# Editing a minibinder against a Vibrio protein

A valine juts from the start of a helix, just past a short loop and near the edge of a strand. It marks the binding site on our target, a dinitrogenase iron-molybdenum cofactor biosynthesis domain-containing protein from Vibrio.

Target sequence: MLNNRRKLSVEPRPNNSEFSFNIAFATQDRHHVDQHFGTAKCVLIYGVGKKSWSLLEAIEYQEVDEDRHGKLPSRINDLSVLNCAAIYCNACGVSAIRQLMQSGVNPVKVQQGMDIHALIASLQKDLVGTPTGWIKRALMQKPQRNDTSLDDQQRLEHLMDEEWV

Starting minibinder, 67 residues: NFPLEALDFEGFSEEEKRYAIRYLIRLMKSASEEEFPAILDAMERLAEDSDDLQRLAEDILFEYLQQ

Here is the predicted structure of the unmutated complex.
Amino acid sequence: MLNNRRKLSVEPRPNNSEFSFNIAFATQDRHHVDQHFGTAKCVLIYGVGKKSWSLLEAIEYQEVDEDRHGKLPSRINDLSVLNCAAIYCNACGVSAIRQLMQSGVNPVKVQQGMDIHALIASLQKDLVGTPTGWIKRALMQKPQRNDTSLDDQQRLEHLMDEEWV
Amino acid sequence: NFPLEALDFEGFSEEEKRYAIRYLIRLMKSASEEEFPAILDAMERLAEDSDDLQRLAEDILFEYLQQ
């Protein structure tokens, strides 16, 4: 299959220290959150920081690939490769919630038709203040890739060699 | 310990399933993150046969995730 979705990348800003995390929004009209995550026509991904935000990516899901309809792992992978901390949607089934949590993406339910830029402004207000809930967890659980794997790997190999005797 | 994967919910009434869903979210509040996949899988299995149970489970999970 050539493409079951369309990705439009806005000029990337790698290593922008102004952004605290990336946030995804399930949308049809690209202005409001009005979609179920599993069937959303479009997902917009923004970098969001205390004082700024920027649209980073727009993913449009094509109707011509209906045989691949509802393939949650592919949609969740799109968010994971962009390190999204959250996905704002109107609804999200229990199976999707489970898979999103396993991928480190926090689903956020909002009322249908909430304005995306208003939601970003509300999120920024929390970032400037005292973050709570999933925002606090997302800020504290940023992956830290340190070169500790040699010591941990040796411990793992040692534990694997300690069989029941 | 009795693994959650082995629980057979087929004999539960809908009322018993509602109670179990609410119990599982309390368990999740005190559980380690390693236990979350098993708890969530049990919640999904409890809710799979009923739209009302799906809505209950979804609402309870969203409330948990906002905290």

That valine is the target's Val94. The binder's second helix brings Leu40 and Glu44 against the target helix, while its third sets Leu61 on target Val94 and Ile97, and Phe62 among target Cys92, Ile97, Pro107, Val108 and Lys109.

Each mutant is compared with the parent sequence, meaning the best design so far. All structures and outcomes here are computed predictions, untested by experiment.

## Ala47Val

Is the Ala47Val mutant a stronger or a weaker binder than the parent sequence? A weaker one, by prediction. Ala47, on the binder's second helix, has no steady target contact. Valine only grazes target Val94, and although binder Pro37 gains contact with target Gln102, binder Glu44 loses its packing on Val94. The branched side chain may disturb its neighbour.

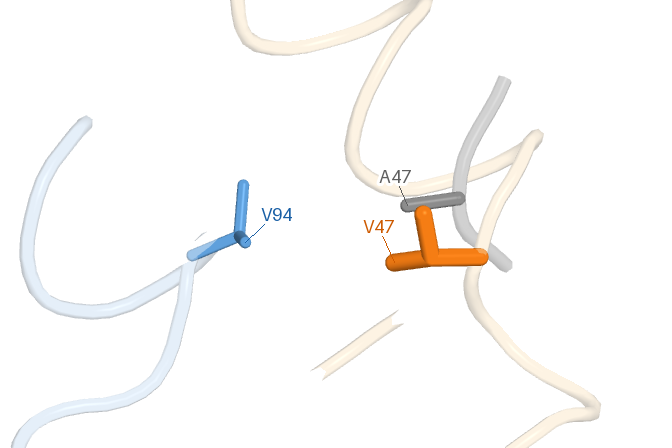
Ala47Val, with the old side chain in gray, the new one in orange and target Val94 in blue. Dashes in these pictures mark polar contacts in a single prediction; the description keeps to bonds found in a majority of the models.

## Gln54Asp

Is Gln54Asp affinity-enhancing, affinity-reducing or neutral? It is predicted to enhance affinity. Gln54, on the binder's third helix, only brushes target Val94, whereas aspartate hydrogen-bonds to its backbone. Backbone NH groups at the start of a helix lack partners within it, so a short, negative side chain plausibly suits this spot.

The binder also shifts. Its Glu58 gains packing on target Ala91 and a hydrogen bond to the Gly93 backbone, and its Gln66 bonds to the backbone of target Lys109. In exchange, binder Leu40 and Leu65 loosen from target Met101, and binder Glu44 from target Val94. This mutant becomes the parent sequence.

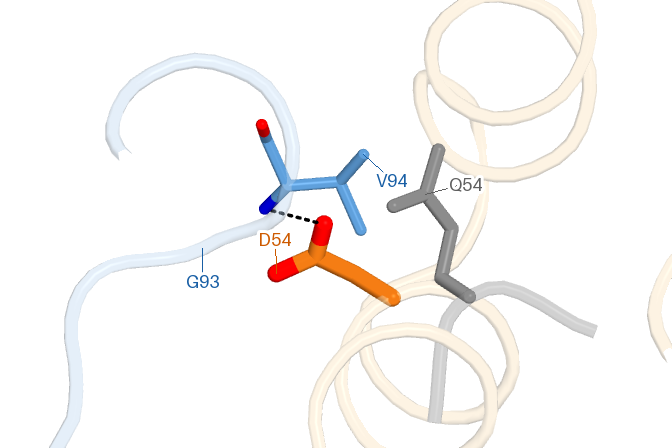
Gln54Asp beside target Gly93 and Val94.

## Met43Tyr

Is Met43Tyr deleterious to binding? Yes, severely so in the prediction. Met43, on the binder's second helix, hardly reaches target Val94. Tyrosine packs against it and binder Leu65 regains target Met101, but the pose moves. The rigid ring may be too bulky to fit without displacing the binder.

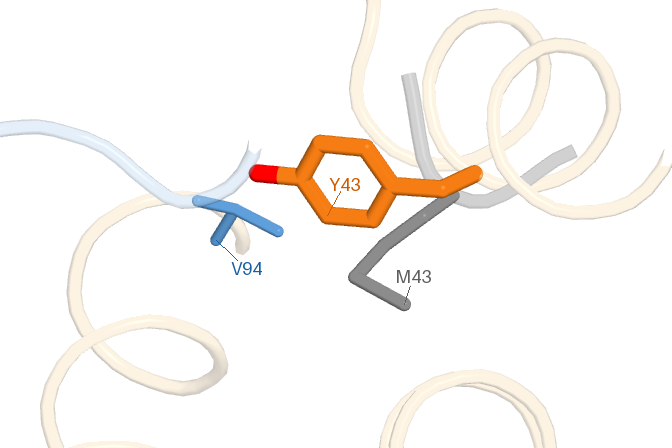
Met43Tyr near target Val94, with the old binder laid onto the new pose.

## Leu65Lys

Does Leu65Lys hurt binding? Yes, predicted binding suffers greatly. Leu65, on the binder's third helix, lightly touches target Ile97 and Met101. With lysine, no reliable complex emerges, perhaps because a charge is costly beside those nonpolar side chains.

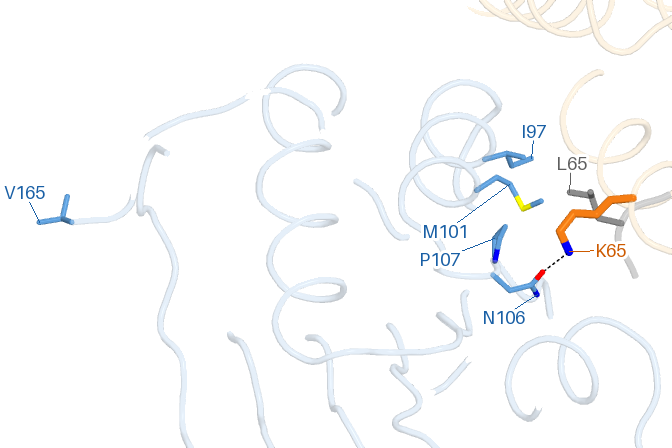
Leu65Lys with target Ile97, Met101, Asn106 and Pro107.

## Glu33Gln/Glu44Met/Phe62Val/Leu65Phe

Is Glu33Gln/Glu44Met/Phe62Val/Leu65Phe worse at binding than the parent sequence? Yes, it is computed to be far worse, and cannot be placed with confidence. Binder Glu33 has no steady contact, but Glu44 hydrogen-bonds to target Ser95 and forms a salt bridge with target Arg98. Methionine removes that charge, valine shrinks the broadly packed Phe62, and phenylalanine enlarges Leu65. Any of these could contribute.

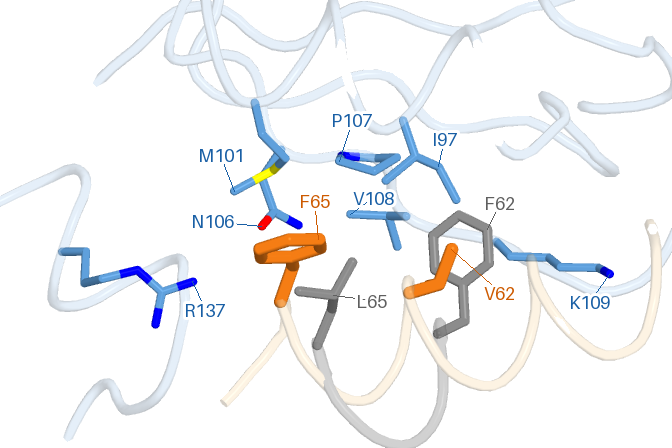
Phe62Val and Leu65Phe with target Ile97, Met101, Pro107 and Lys109.

## Glu33Val/Glu44Tyr/Phe62Tyr/Leu65Phe

Would you say Glu33Val/Glu44Tyr/Phe62Tyr/Leu65Phe improves or spoils binding? It is expected to spoil it badly, leaving no trustworthy pose. Binder position 62 keeps its ring but brings a hydroxyl into largely nonpolar surroundings, and position 44 again loses the charge that pairs with target Arg98. The edits' separate effects are unknown.

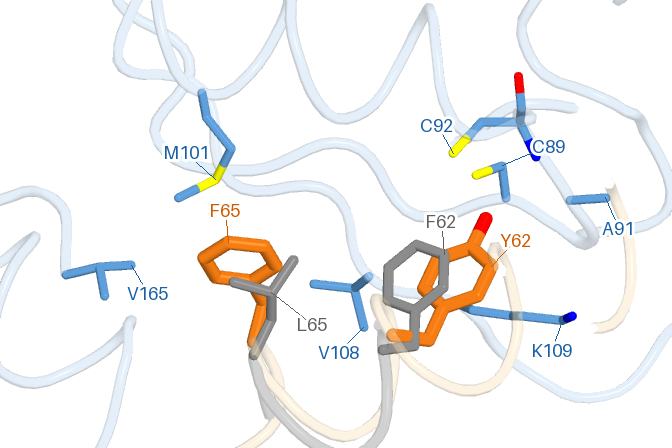
Phe62Tyr and Leu65Phe laid onto the earlier pose, near target Cys92, Met101, Val108 and Lys109.

## Phe62Leu

Does Phe62Leu make a stronger binder or a weaker one? A weaker one, as modelled. Leucine keeps target Ile97, Pro107 and Lys109 but loses Cys92 and Val108. The pose shifts, and binder Gln66 loses its hydrogen bond while Leu65 regains target Met101. Leucine seems too small to span the gap from loop to strand as the ring does.

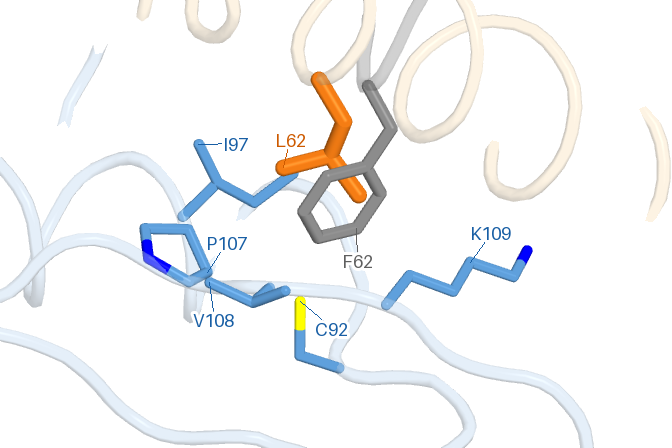
Phe62Leu among target Cys92, Ile97, Pro107, Val108 and Lys109.

## Phe2Leu/Glu10Ser/Asp41Thr/Met43Val

Does Phe2Leu/Glu10Ser/Asp41Thr/Met43Val enhance affinity, reduce it or leave it alone? It enhances predicted affinity. Binder Val43 rests against target Val94, which methionine only skims, and binder Leu65 regains target Met101. Binder loop positions 2 and 10 have no steady contact before or after, and Thr41 grazes target Arg98 as aspartate does.

A compact nonpolar fit at position 43 is a tempting explanation, but no mutant isolates it. All four edits join Gln54Asp in the parent sequence.

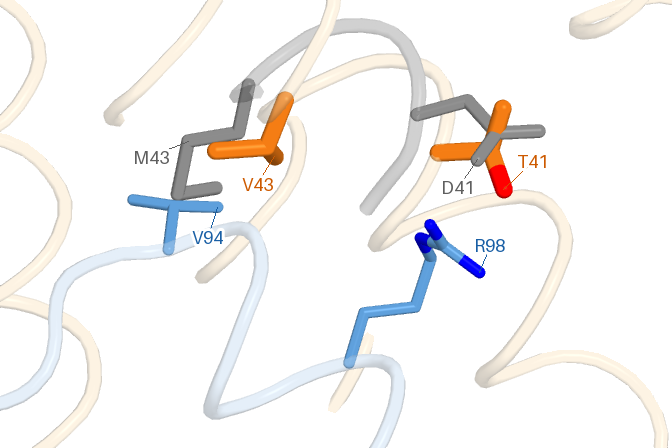
Met43Val and Asp41Thr with target Val94 and Arg98.

## Phe36Tyr/Leu40Met/Leu61Ser/Phe62Met

Is Phe36Tyr/Leu40Met/Leu61Ser/Phe62Met deleterious? Yes, the computed loss of binding is large. Binder Tyr36 still meets target Met101, Met40 adds target Ile97 and Met101 to its Arg98 contact, and Met62 keeps the ring's partners. Binder Ser61, however, loses target Val94. A small polar residue may leave that patch poorly covered, though the other edits could share the blame.

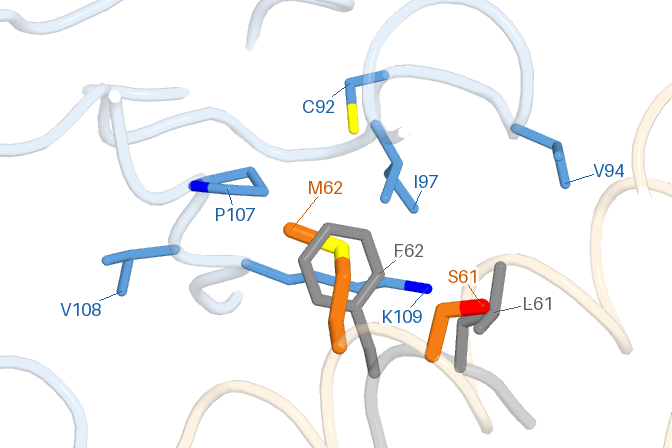
Phe62Met and Leu61Ser with target Cys92, Val94, Ile97 and Pro107.

## Glu58Gln/Leu61Ala/Phe62Met/Leu65Ala

Does Glu58Gln/Leu61Ala/Phe62Met/Leu65Ala hurt binding? Yes, heavily, according to the prediction. Binder Gln58 touches target Cys92 and Gly93 without glutamate's hydrogen bonds to their backbone. Binder Ala61 loses target Val94 and scarcely reaches Ile97, and the shifted binder loses its Asp54 hydrogen bond. A new backbone hydrogen bond from Ala65 to target Asn106, and packing of Gln66 on target Val108, apparently cannot compensate.

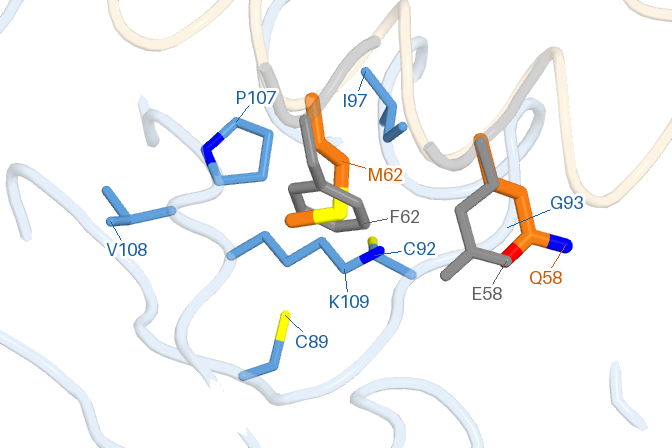
Phe62Met and Glu58Gln near target Cys92, Gly93 and Ile97, with the old binder laid onto the new pose.

## Glu58Lys/Leu61Ile/Phe62Leu/Leu65Ala

Does Glu58Lys/Leu61Ile/Phe62Leu/Leu65Ala bind worse than the parent sequence? Yes, far worse by prediction, with no dependable pose. Lysine cannot accept the hydrogen bonds that binder Glu58 takes from the target loop. The other edits reshape or trim the third helix's nonpolar face, and Phe62Leu is already unfavorable alone, so several losses may add up.

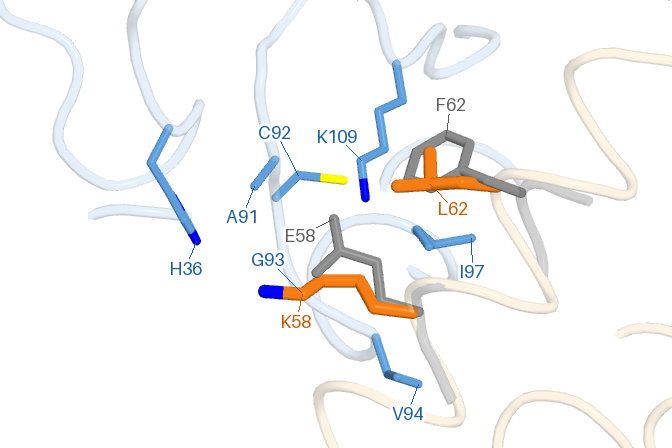
Phe62Leu and Glu58Lys laid onto the earlier pose, near target Ala91, Cys92, Gly93 and Lys109.

## Gln66Met

Would you expect Gln66Met to improve or spoil binding? It spoils modelled binding. Near the binder's end, Gln66 hydrogen-bonds to the backbone of target Lys109, while methionine lies against target Pro107 instead. Binder Glu58 gains a salt bridge with Lys109, yet the lost bond to the strand seems to be worth more.

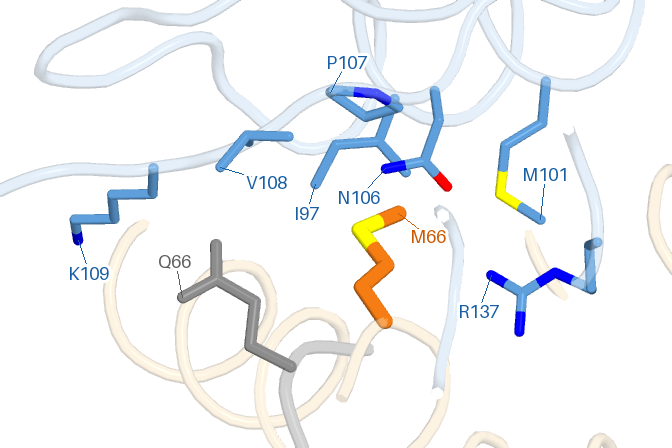
Gln66Met with target Pro107, Val108 and Lys109.

## Pro37Asn/Glu44Gln/Glu58Gln/Leu65Met

Which describes Pro37Asn/Glu44Gln/Glu58Gln/Leu65Met, stronger or weaker? Much weaker, as computed. Binder Asn37 loosens from target Gln102, Gln44 trades the salt bridge to target Arg98 for a hydrogen bond, and Gln58 loses the bonds to the target loop. Packing grows elsewhere, including binder Met65 against target Pro107, but neutralising both acids may outweigh it.

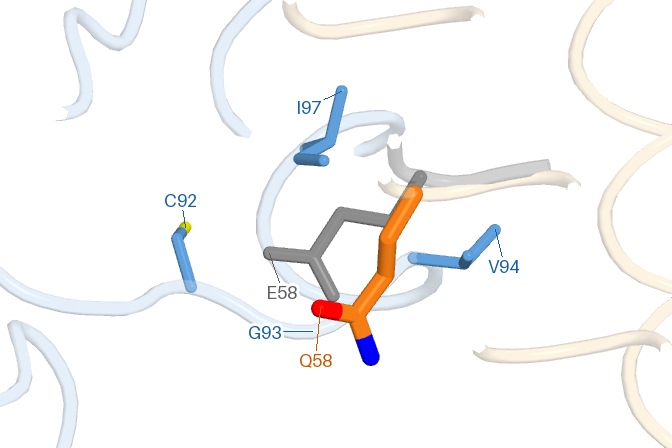
Glu58Gln near target Cys92, Gly93, Val94 and Ile97, with the old binder laid onto the new pose.

## Glu33Gln/Glu44Asp/Leu61Gln/Gln66Arg

How would you categorise Glu33Gln/Glu44Asp/Leu61Gln/Gln66Arg: enhancing, reducing or neutral? It sharply reduces predicted affinity, and its placement is uncertain. In the parent sequence, Glu33 only brushes target Arg137, whereas Leu61 covers target Val94 and Ile97. A polar glutamine there is one suspect, alongside the shorter acid at 44 and the replacement of hydrogen-bonding Gln66.

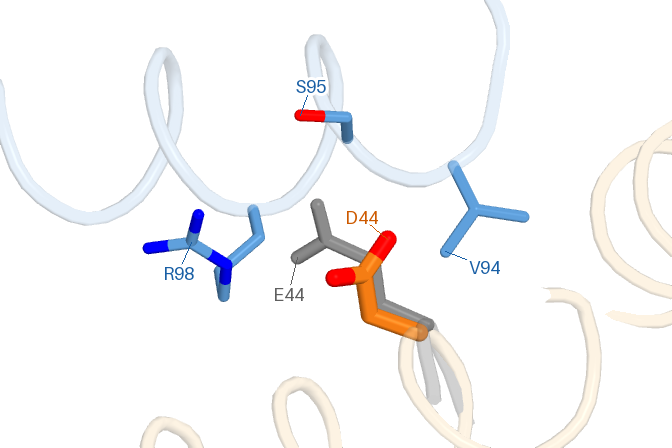
Glu44Asp laid onto the earlier pose, beside target Val94, Ser95 and Arg98.

## Glu44Asp

Is Glu44Asp alone deleterious? No, it is predicted to be about neutral. Aspartate keeps the salt bridge to target Arg98 and packs against Val94 and Ser95, although the Ser95 hydrogen bond goes and binder Phe36 leaves target Met101. Charge seems to matter more than length, which suggests that the previous mutant's loss involves its other edits. The parent sequence keeps Glu44.

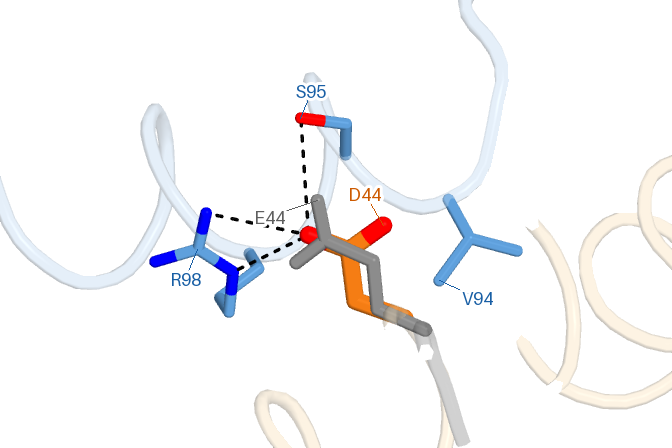
Glu44Asp with target Val94, Ser95 and Arg98.

## Ser13Thr

Does Ser13Thr hurt binding? No, computed binding is essentially unchanged. Neither residue in this binder loop makes steady contact with the target, so the extra methyl group probably has little to affect. The edit is not kept.

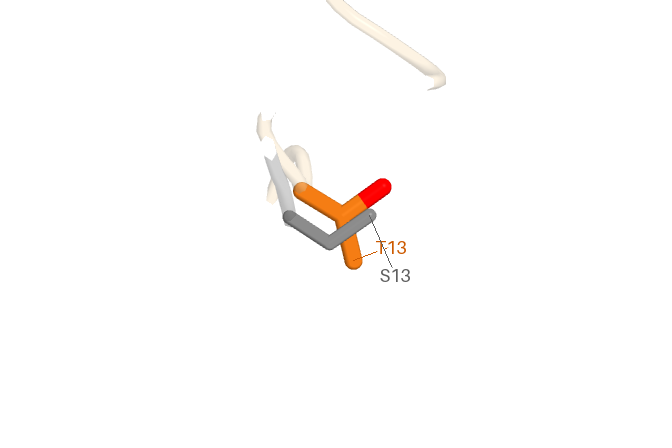
Ser13Thr, with no target residue close enough to be drawn.

## Glu44Arg/Asp59Asn/Leu65Phe/Gln66Met

Is Glu44Arg/Asp59Asn/Leu65Phe/Gln66Met a worse binder than the parent sequence? Yes, it is expected to be far worse, and no convincing complex forms. The edits remove the acids that pair binder Glu44 with target Arg98 and binder Asp59 with target Lys109, and the new arginine may repel Arg98. Extra bulk at 65 and the loss of the Gln66 amide could add to the damage.

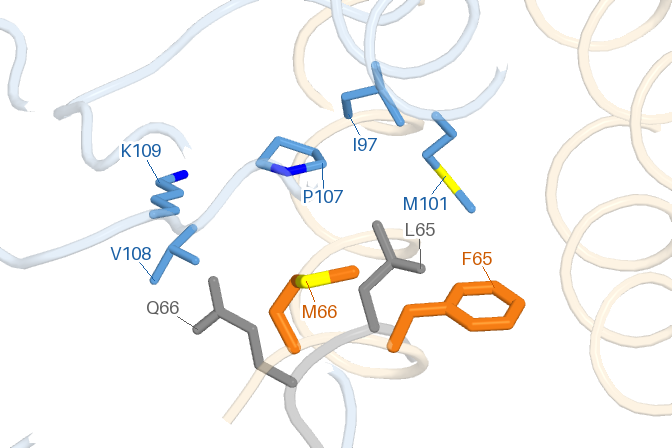
Leu65Phe and Gln66Met laid onto the earlier pose, near target Met101, Pro107 and Lys109.

## Pro37Gln/Ala57Leu/Leu61Met/Phe62Ile

Can you tell whether Pro37Gln/Ala57Leu/Leu61Met/Phe62Ile improves or spoils binding? It greatly spoils predicted binding. Binder Pro37 normally meets target Gln102, and Ala57 just reaches target Val94. Leucine might crowd that valine while the edits at 61 and 62 disturb packing around target Ile97, but without a reliable pose the contacts cannot tell us.

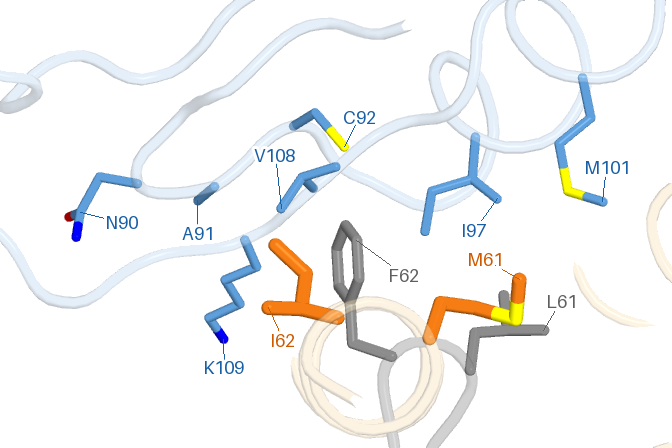
Phe62Ile and Leu61Met laid onto the earlier pose, near target Cys92, Ile97 and Val108.

## Val43Ile/Ala57Met/Glu58Gln/Phe62Ile

Is Val43Ile/Ala57Met/Glu58Gln/Phe62Ile a stronger binder or a weaker one? A far weaker one, as modelled, with no settled placement. Binder positions 43 and 57 both grow beside target Val94, while 58 loses its charge and 62 its ring. Crowding, weaker hydrogen bonding and poorer packing are all possible causes.

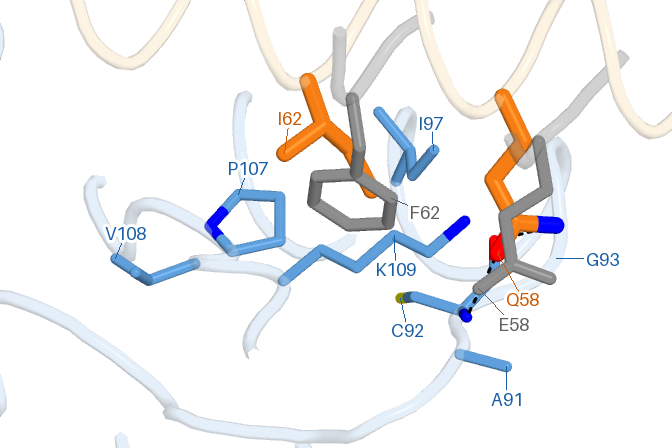
Phe62Ile and Glu58Gln with target Ala91, Cys92, Gly93, Ile97 and Lys109.

## What this target wants from a binder

The best design carries Phe2Leu/Glu10Ser/Asp41Thr/Met43Val/Gln54Asp. It is predicted to bind far better than the starting design, with a confidently modelled interface.

Its sequence: NLPLEALDFSGFSEEEKRYAIRYLIRLMKSASEEEFPAILTAVERLAEDSDDLDRLAEDILFEYLQQ

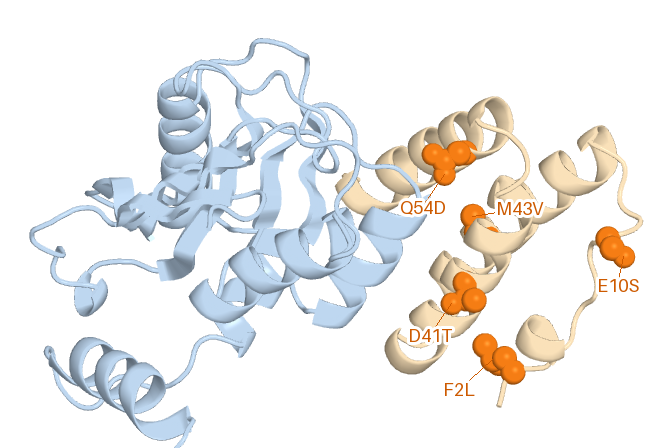
The whole final complex, with the target pale blue, the binder pale orange and side chains that differ from the start as orange spheres.

The predictions favor a nonpolar centre. Binder Phe62 spans target Cys92, Ile97 and the strand from Pro107 to Lys109, where leucine falls short. Binder Leu61 and the compact Val43 cover target Val94, and Phe36 and Leu65 meet target Met101.

Around that centre, they favor polar groups with definite partners. Binder Asp54 and Glu58 bond to the target backbone from Cys92 to Val94, and Gln66 to the backbone of target Lys109. Either acid at binder position 44 pairs with target Arg98, and Asp59 pairs with target Lys109. Support for the binder's Phe36, Val43, Glu58, Asp59 and Leu61 is less direct, resting on contacts and combined edits.

The predictions disfavor tyrosine at binder position 43, valine at 47, lysine at 65 and methionine at 66, as well as combinations that strip the interface acids or pare down the third helix's nonpolar face. Several of these mutants gain contacts and still fare worse, so judge each new contact by what it displaces.